# Minibinder variants against a cyanobacterial protein

The target is a putative restriction endonuclease domain-containing protein from Cyanobacteriota.

Target sequence: MIVASPLLTLAEYLAYDDGTDTRYELVNGELVAMAQPTGIHGGMSEFVNDNFRLEIQRLQLPLVSKQDLIAVQTGRVGGKITCRVPDVVVITSDQWQDMRFREAVLTDSVPLLVVEIVSDSTRNIDYRKKRAEYNAIEIPEYWIIDFSDRKVTVLLLEDGLYEETLYRGDEIIKSLLFPELKLTPEQIFKA

Starting binder sequence: SKENSSLKKSFNDLFGPEGAKMSDKKKKDIRRIARLVIKQYKKGHFRKYLSDEDIAKFEKKLQ

Predicted complex (target, then binder):
């Protein structure tokens, strides 16, 4: 089906309602439907989010972690807006309080940590595009969880560029935001 | 609001009487968050929550 839709502004994207439960990202002004996640995809998202939330609570950090909720504006090129909805987003308590009673979107700030769980069908394309976008808006920490390759990649922003480290098996994933977190790829994949 | 910022409160507590009651580990955690937020502020983020005056104060105290 060819969709000749007009380019959407941020406000139009946030107000968009086609009467379905389909969720959308906005990519250069065009709506892109998000696939229904598999159970394991959702389970991994939930497990990672739960571990971040427990660490935040344990250390009483001024942070909030949310799964499958917060949109992040990653670009405006020629007036065309791009908004992504990462699987897990960690933001400050202030950012969360600011959006509690409105659409959950970040436009004037960035998350401190973003997690994406990649699917087989889109792995290479989404991985490169999203990595470039998150790097460009300077999100400090970005996790790519790849169940098919049984690896977790942590990208830390160093002098404007992501430096990546790969983790597999029972290796403890080193997080900048959560340096005491004891989380391994094997634990995430078994969630 | 800037006046009700939980970030501002947490950072101010670090350097005030509440900071004297904090463990070294808690201080280290708050300092780490503060440095990340300051870096993002210099890129134009967090302007709803923090001011240039706040940042200058925190940078001086984090030295």
């Amino acid at each position: 089906m060819i969709v000749a839709s007009p380019l959407l502004t941020l406000a139009e994207y946030l107000a968009y309602d086609d009467g379905t439960d389909t969720r959308y990202e906005l990519v250069n002004g065009e709506l892109v439907a998000m696939a229904q996640p598999t159970g394991i995809h959702g389970g991994m998202s939930e497990f990672v989010n739960d571990n971040f939330r427990l660490e935040i609570q344990r250390l009483q950090l001024p942070l909030v972690s949310k799964q499958d909720l917060i949109a992040v504006q990653t670009g405006r090129v020629g007036g065309k807006i791009t908004c992504r909805v990462p699987d897990v987003v960690v933001i400050t308590s202030d950012q969360w309080q600011d959006m509690r009673f409105r659409e959950a979107v970040l436009t004037d700030s960035v998350p401190l940590l973003v997690v994406e769980i990649v699917s087989d069908s889109t792995r290479n394309i989404d991985y490169r595009k999203k990595r470039a976008e998150y790097n460009a808006i300077e999100i400090p920490e970005y996790w790519i969880i790849d169940f098919s390759d049984r690896k977790v990649t942590v990208l830390l922003l160093e002098d404007g560029l992501y430096e990546e480290t790969l983790y597999r098996g029972d290796e403890i994933i080193k997080s900048l935001l959560f340096p005491e977190l004891k989380l391994t790829p094997e634990q995430i994949f078994k969630a | 609001s800037k006046e009700n910022s939980s970030l501002k409160k947490s950072f101010n507590d670090l350097f005030g009487p509440e900071g004297a009651k904090m463990s070294d580990k808690k201080k280290k955690d708050i300092r780490r968050i503060a440095r990340l937020v300051i870096k993002q502020y210099k890129k134009g983020h967090f302007r709803k929550y923090l001011s240039d005056e706040d940042i200058a104060k925190f940078e001086k105290k984090l030295q």

All structures and binding outcomes here are computational estimates, and none has been measured.

## 1. K25E

Is the K25E variant worth synthesizing if the goal is tighter binding?

Result: Likely yes, as it is predicted to bind better than the start. In binder helix 3, lysine forms a salt bridge with target E180 but sits near the positive target R58. Glutamate pairs with R58 instead and touches target L59, which apparently outweighs its closeness to the negative target E55 and E180. This variant becomes the incumbent, the best design so far and the basis for further edits.

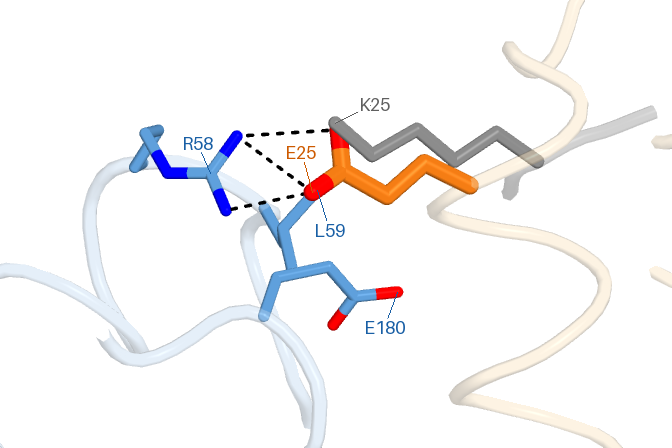
K25E with target R58, L59 and E180, showing the old side chain in gray, the new in orange and target residues in blue. Throughout, dashed lines are the polar contacts of just the one model drawn; the text counts only contacts that most of the models share.

## 2. L7R

Does the L7R variant represent an improvement in binding?

Result: No, it is a predicted regression. In binder helix 1, leucine rests against target T92 while its backbone hydrogen-bonds to target D94. Arginine finds no lasting contact, and binder S5 and S6 also lose their bonds to D94. The incumbent keeps L7.

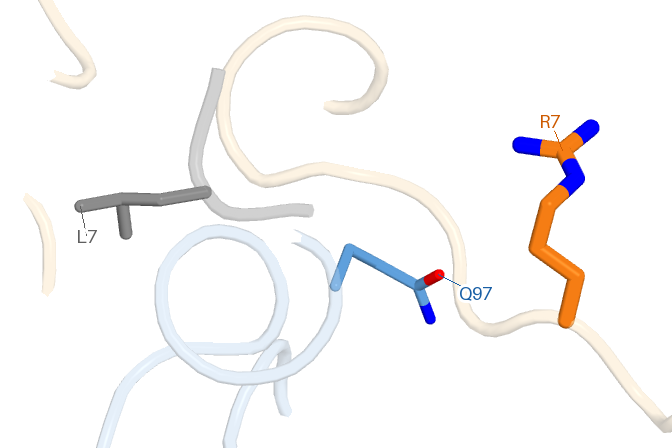
L7R near target Q97, with the old binder overlaid on the new pose.

## 3. I33F

Could you tell me whether I33F improves affinity?

Result: No, predicted affinity drops sharply. Isoleucine in binder helix 3 nestles against target L61 and L63. Phenylalanine meets target L176 instead, and the binder adopts a different pose. The ring is probably too bulky for the original hydrophobic site, and I33 stays.

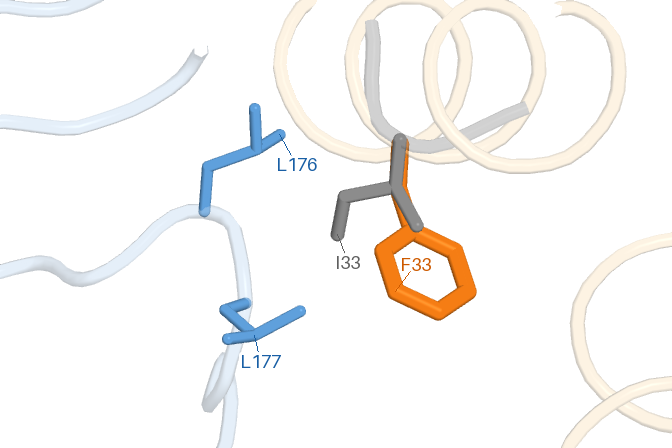
I33F with target L176 and L177, the old binder overlaid on the new pose.

## 4. L7H

Is the L7H variant worse at binding than the incumbent?

Result: Yes, it is predicted to be worse. Like arginine, histidine makes no stable target contact, and the bonds from binder positions 5 to 7 to target D94 disappear. New hydrogen bonds elsewhere do not compensate. Leucine, which is kept, may help seat the start of helix 1.

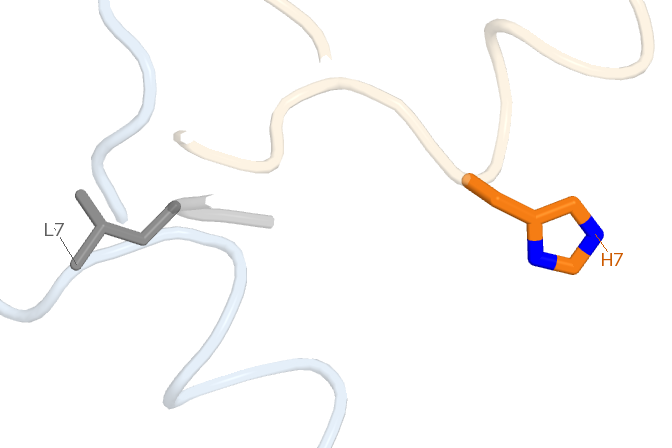
L7H, with the old binder overlaid on the new pose and no target residue close enough to draw.

## 5. Y49H

Which label fits Y49H: beneficial, detrimental or neutral?

Result: Neutral, by prediction. This binder loop tyrosine lies across target D94, Q95 and D98. Histidine still touches D94 and hydrogen-bonds to D98, while binder K48 loses both its salt bridge to D98 and its unfavorable proximity to target R102. These changes may cancel out. The incumbent stands.

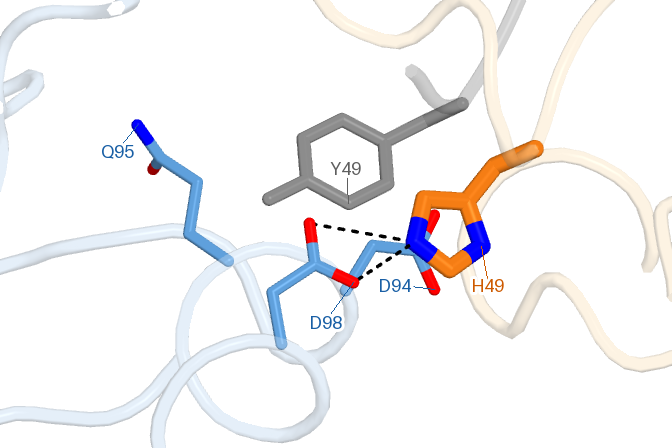
Y49H with target D94, Q95 and D98.

## 6. H45R

Is the H45R variant worth making for tighter binding?

Result: Likely yes, since computed binding improves. Histidine in the binder loop after helix 3 touches target S109 and V110. Arginine keeps both, reaches target D108 and I137, and hydrogen-bonds to the I137 backbone. Its length and hydrogen-bond donors plausibly suit this site. H45R joins the incumbent.

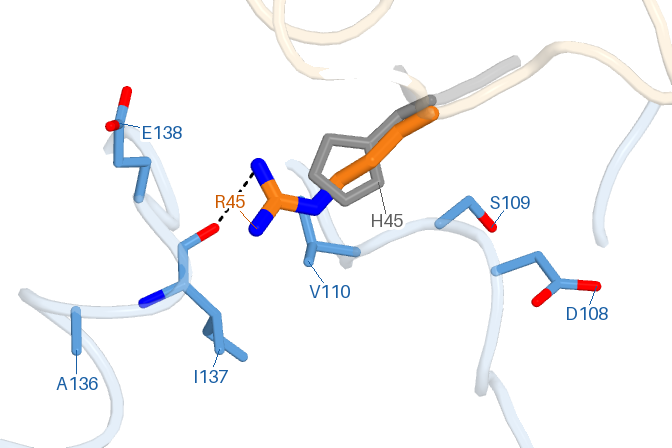
H45R with target D108, S109, V110, A136, I137 and E138.

## 7. K43Y

Does the K43Y variant improve on the incumbent?

Result: No, it is a large predicted regression. Lysine, late in binder helix 3, forms a salt bridge with target E138. Tyrosine still touches that glutamate and hydrogen-bonds to it, but carries no charge. Losing the ion pair is a likely cause, though it may not explain the whole drop. K43 stays.

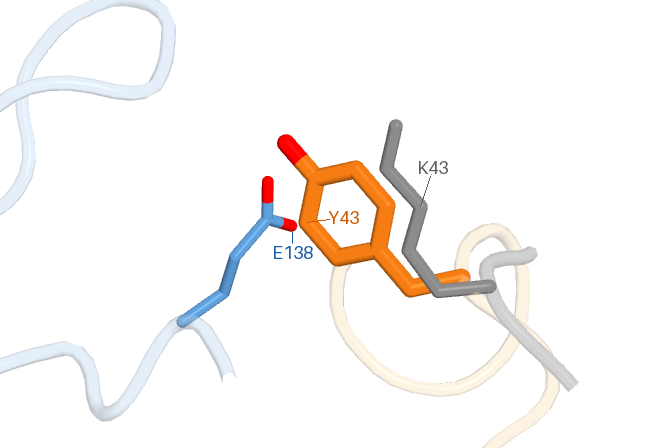
K43Y with target E138.

## 8. K48N

Can you say whether K48N raises affinity for the target?

Result: No, modelled affinity falls. The binder loop lysine pairs with target D98, whereas the shorter, neutral asparagine only grazes target D108. Binder Y49 also loses a hydrogen bond to D98. A looser hold on that aspartate may contribute, although Y49H gives up the same salt bridge at no apparent cost. The edit is set aside.

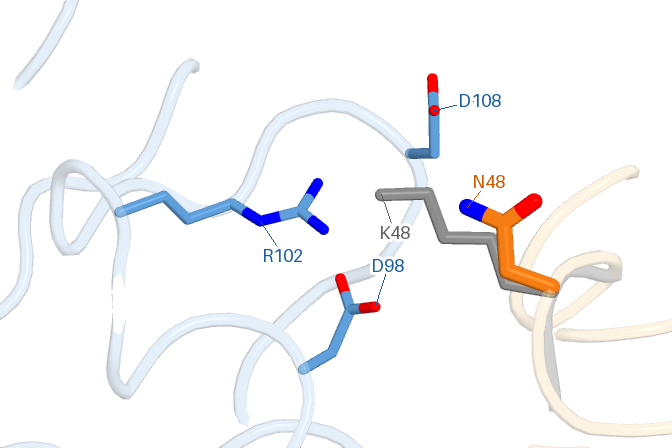
K48N with target D98, R102 and D108.

## 9. K26T

Does the K26T variant bind less well than the incumbent?

Result: No, it is predicted to be equivalent. Lysine in binder helix 3 leans on target L59 and Q60 and hydrogen-bonds to the Q60 backbone. Threonine bonds to the L59 backbone instead, suggesting that either donor can serve this edge. The incumbent keeps K26.

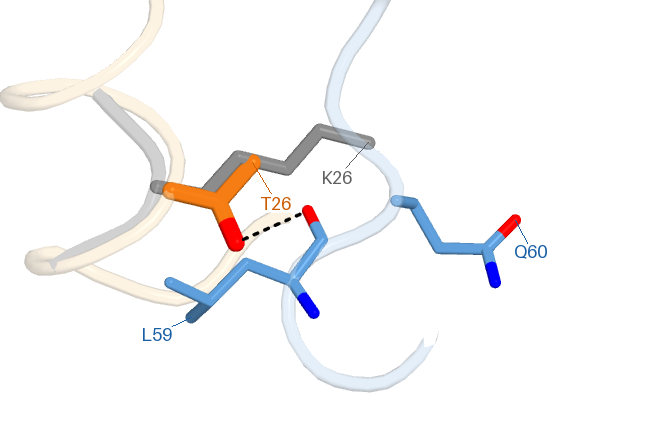
K26T with target L59 and Q60.

## 10. D29A

Is D29A beneficial, detrimental or neutral?

Result: Beneficial, as computed. Aspartate in binder helix 3 puts a negative charge near target E180. Alanine removes it and fits against target L61, while binder R32 gains a hydrogen bond to the backbone of target L177. Less repulsion and a nonpolar contact probably both help. D29A is carried forward.

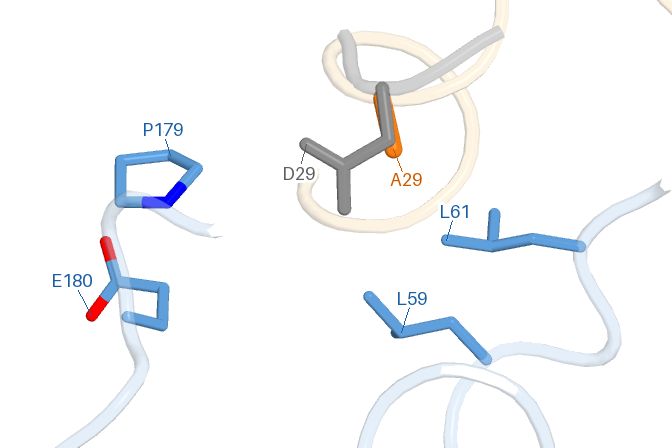
D29A with target L59, L61, P179 and E180.

## 11. L7R

On the present incumbent, is L7R worth synthesizing for tighter binding?

Result: No, it is again expected to bind worse. The backbone bond from binder L7 to target D94 is lost, and arginine merely brushes target Q97. Binder S5 and S6 let go of D94, and binder A29 parts from target L61. The repeated loss at D94 supports a positioning role for leucine, which stays.

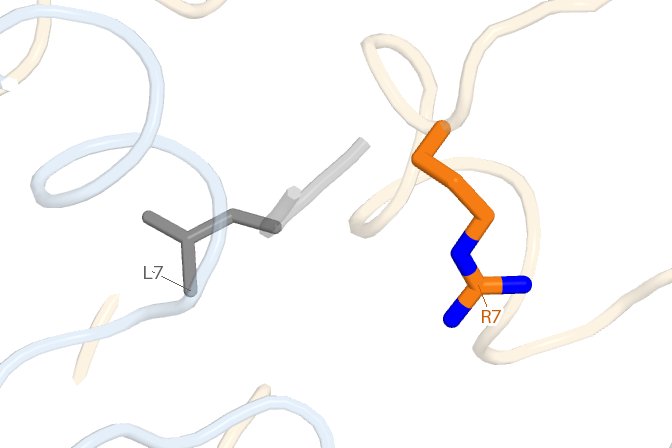
L7R, with the old binder superimposed on the new pose and no target residue near enough to show.

## 12. Q40K

Is the Q40K variant an improvement in binding?

Result: No, predicted binding is neither better nor worse. Glutamine in binder helix 3 touches target V110 and hydrogen-bonds to the backbone of target E138. Lysine preserves both, adding a salt bridge to E138 and contact with target P140. However, binder R45 loses its bond to the target I137 backbone, perhaps offsetting the gain. Q40 remains.

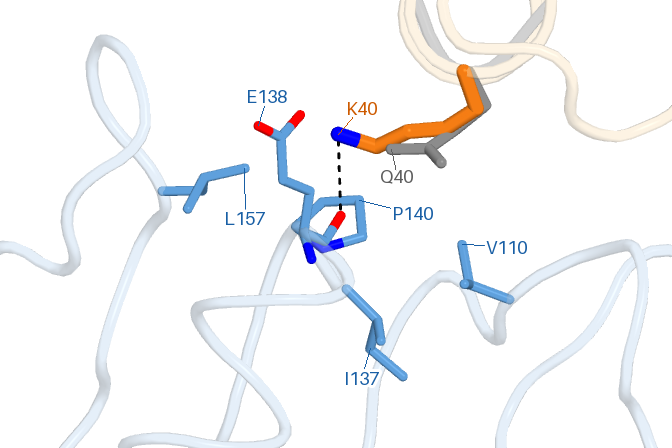
Q40K with target V110, I137, E138, P140 and L157.

## 13. Y49Q

Would you tell me whether Y49Q improves affinity?

Result: No, computed affinity holds steady. Of tyrosine's contacts with target D94, Q95 and D98, glutamine keeps only D94, and binder K48 loses its salt bridge to D98. Contact with D98 thus seems dispensable here, leaving the K48N outcome without a clear explanation. The incumbent is unchanged.

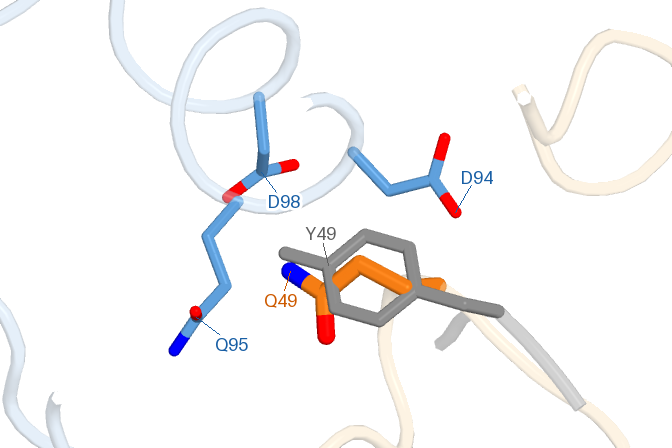
Y49Q with target D94, Q95 and D98.

## 14. Y49H

With H45R and D29A in place, is the Y49H variant worse than the incumbent?

Result: No, predicted binding is equivalent. Histidine again keeps contact with target D94, gives up target Q95 and hydrogen-bonds to target D98, while binder K48 loses its salt bridge. This loop position appears tolerant of polar replacements. Y49 is retained.

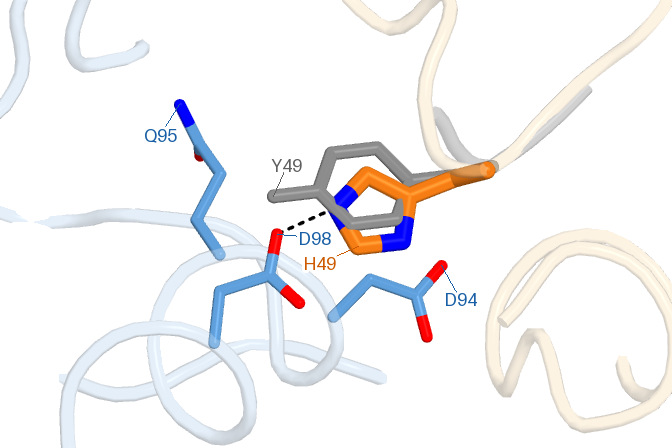
Y49H beside target D94, Q95 and D98.

## 15. R32N

Which word describes R32N: beneficial, detrimental or neutral?

Result: Beneficial, by prediction. Arginine in binder helix 3 hydrogen-bonds to the backbones of target L176 and L177 and lies against target L176 and P179. Asparagine keeps only the L176 bond, but binder K28 now touches P179 and forms a salt bridge with target E180. Binder L7 also meets target P62, while binder E25 and K26 shed some contacts. Asparagine's own contacts do not explain the gain, so its smaller size may let neighbors settle better. R32N enters the incumbent.

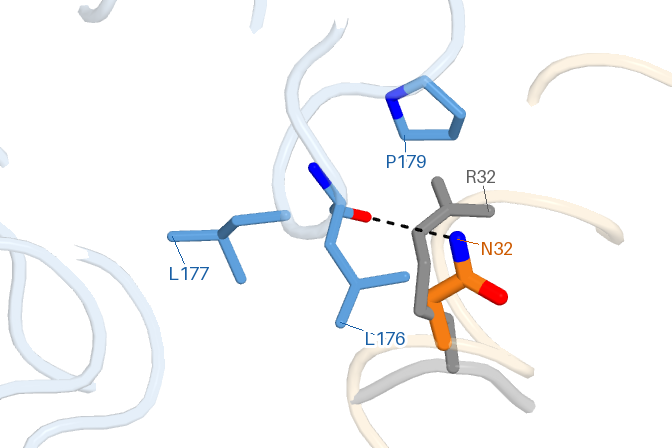
R32N with target L176, L177 and P179.

## 16. K28F

Is the K28F variant worth synthesizing to tighten binding?

Result: Probably not, as modelled binding looks unchanged. Phenylalanine in binder helix 3 keeps lysine's contact with target P179 but loses the salt bridge to target E180. An aromatic ring against proline may make up for the missing charge. K28 stays.

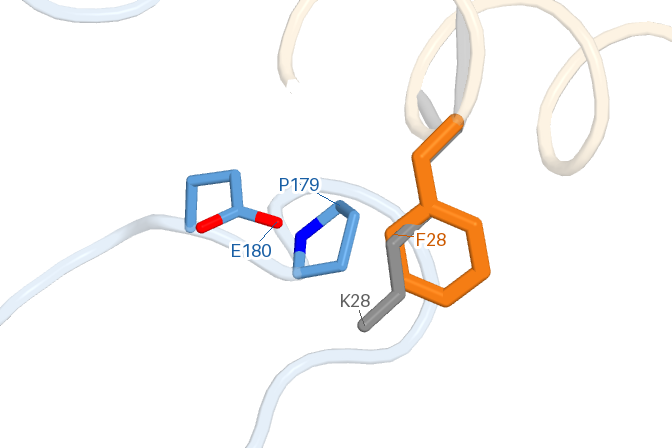
K28F with target P179 and E180.

## 17. Q40V

Does the Q40V variant represent better binding?

Result: No, it is a computed regression. Valine in binder helix 3 touches target P140 but cannot make glutamine's hydrogen bond to the target E138 backbone. Binder K43 also loses its salt bridge with E138, and new nonpolar contacts nearby do not compensate. Since lysine is tolerated, position 40 seems to need a long hydrogen-bond donor. The edit is not kept.

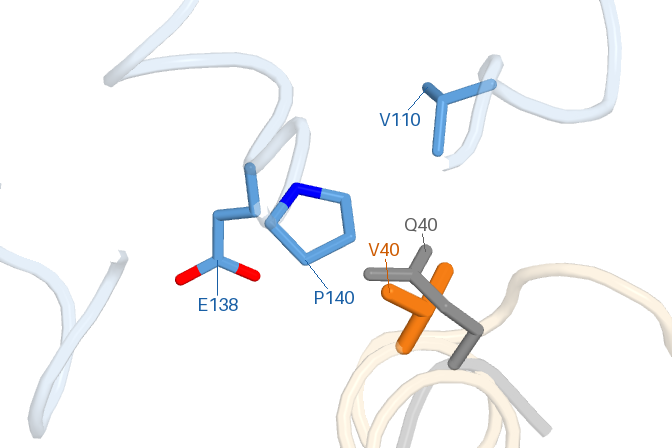
Q40V with target V110, E138 and P140.

## What this target wants

The best design in the series is K25E+D29A+R32N+H45R. It is predicted to bind far better than the start, and its interface is modelled with confidence.

Final binder sequence: SKENSSLKKSFNDLFGPEGAKMSDEKKKAIRNIARLVIKQYKKGRFRKYLSDEDIAKFEKKLQ

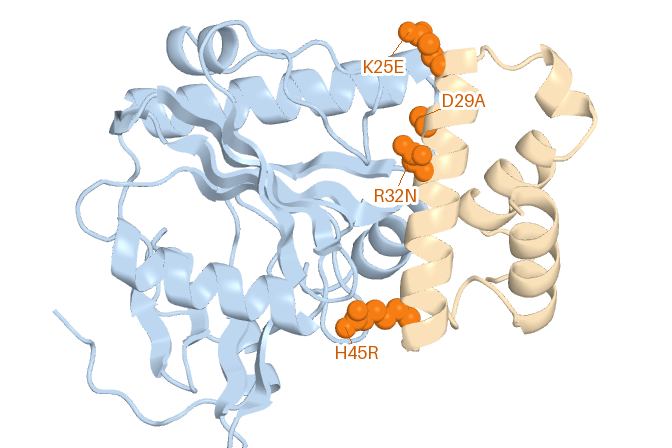
The whole final complex, with the target in pale blue, the binder in pale orange and side chains that differ from the start as orange spheres.

The predictions favor an interface carried mainly by binder helix 3. Around target R58, L61 and L63, they prefer glutamate at binder position 25, a small nonpolar residue at 29 and isoleucine at 33. A short amide at binder position 32 suits the backbone of target L176. Around target I137 and E138, they favor a long hydrogen-bond donor at binder position 40, lysine at 43 and arginine at loop position 45. Leucine at binder position 7 appears to hold helix 1 near target D94, and lysine outranks asparagine at binder position 48 for unclear reasons.

Binder positions 26, 28 and 49 tolerate the replacements tried. Elsewhere on the binder, the predictions argue against arginine or histidine at 7, a negative charge at 29, a bulky ring at 33, valine at 40 and tyrosine in place of the positive charge at 43.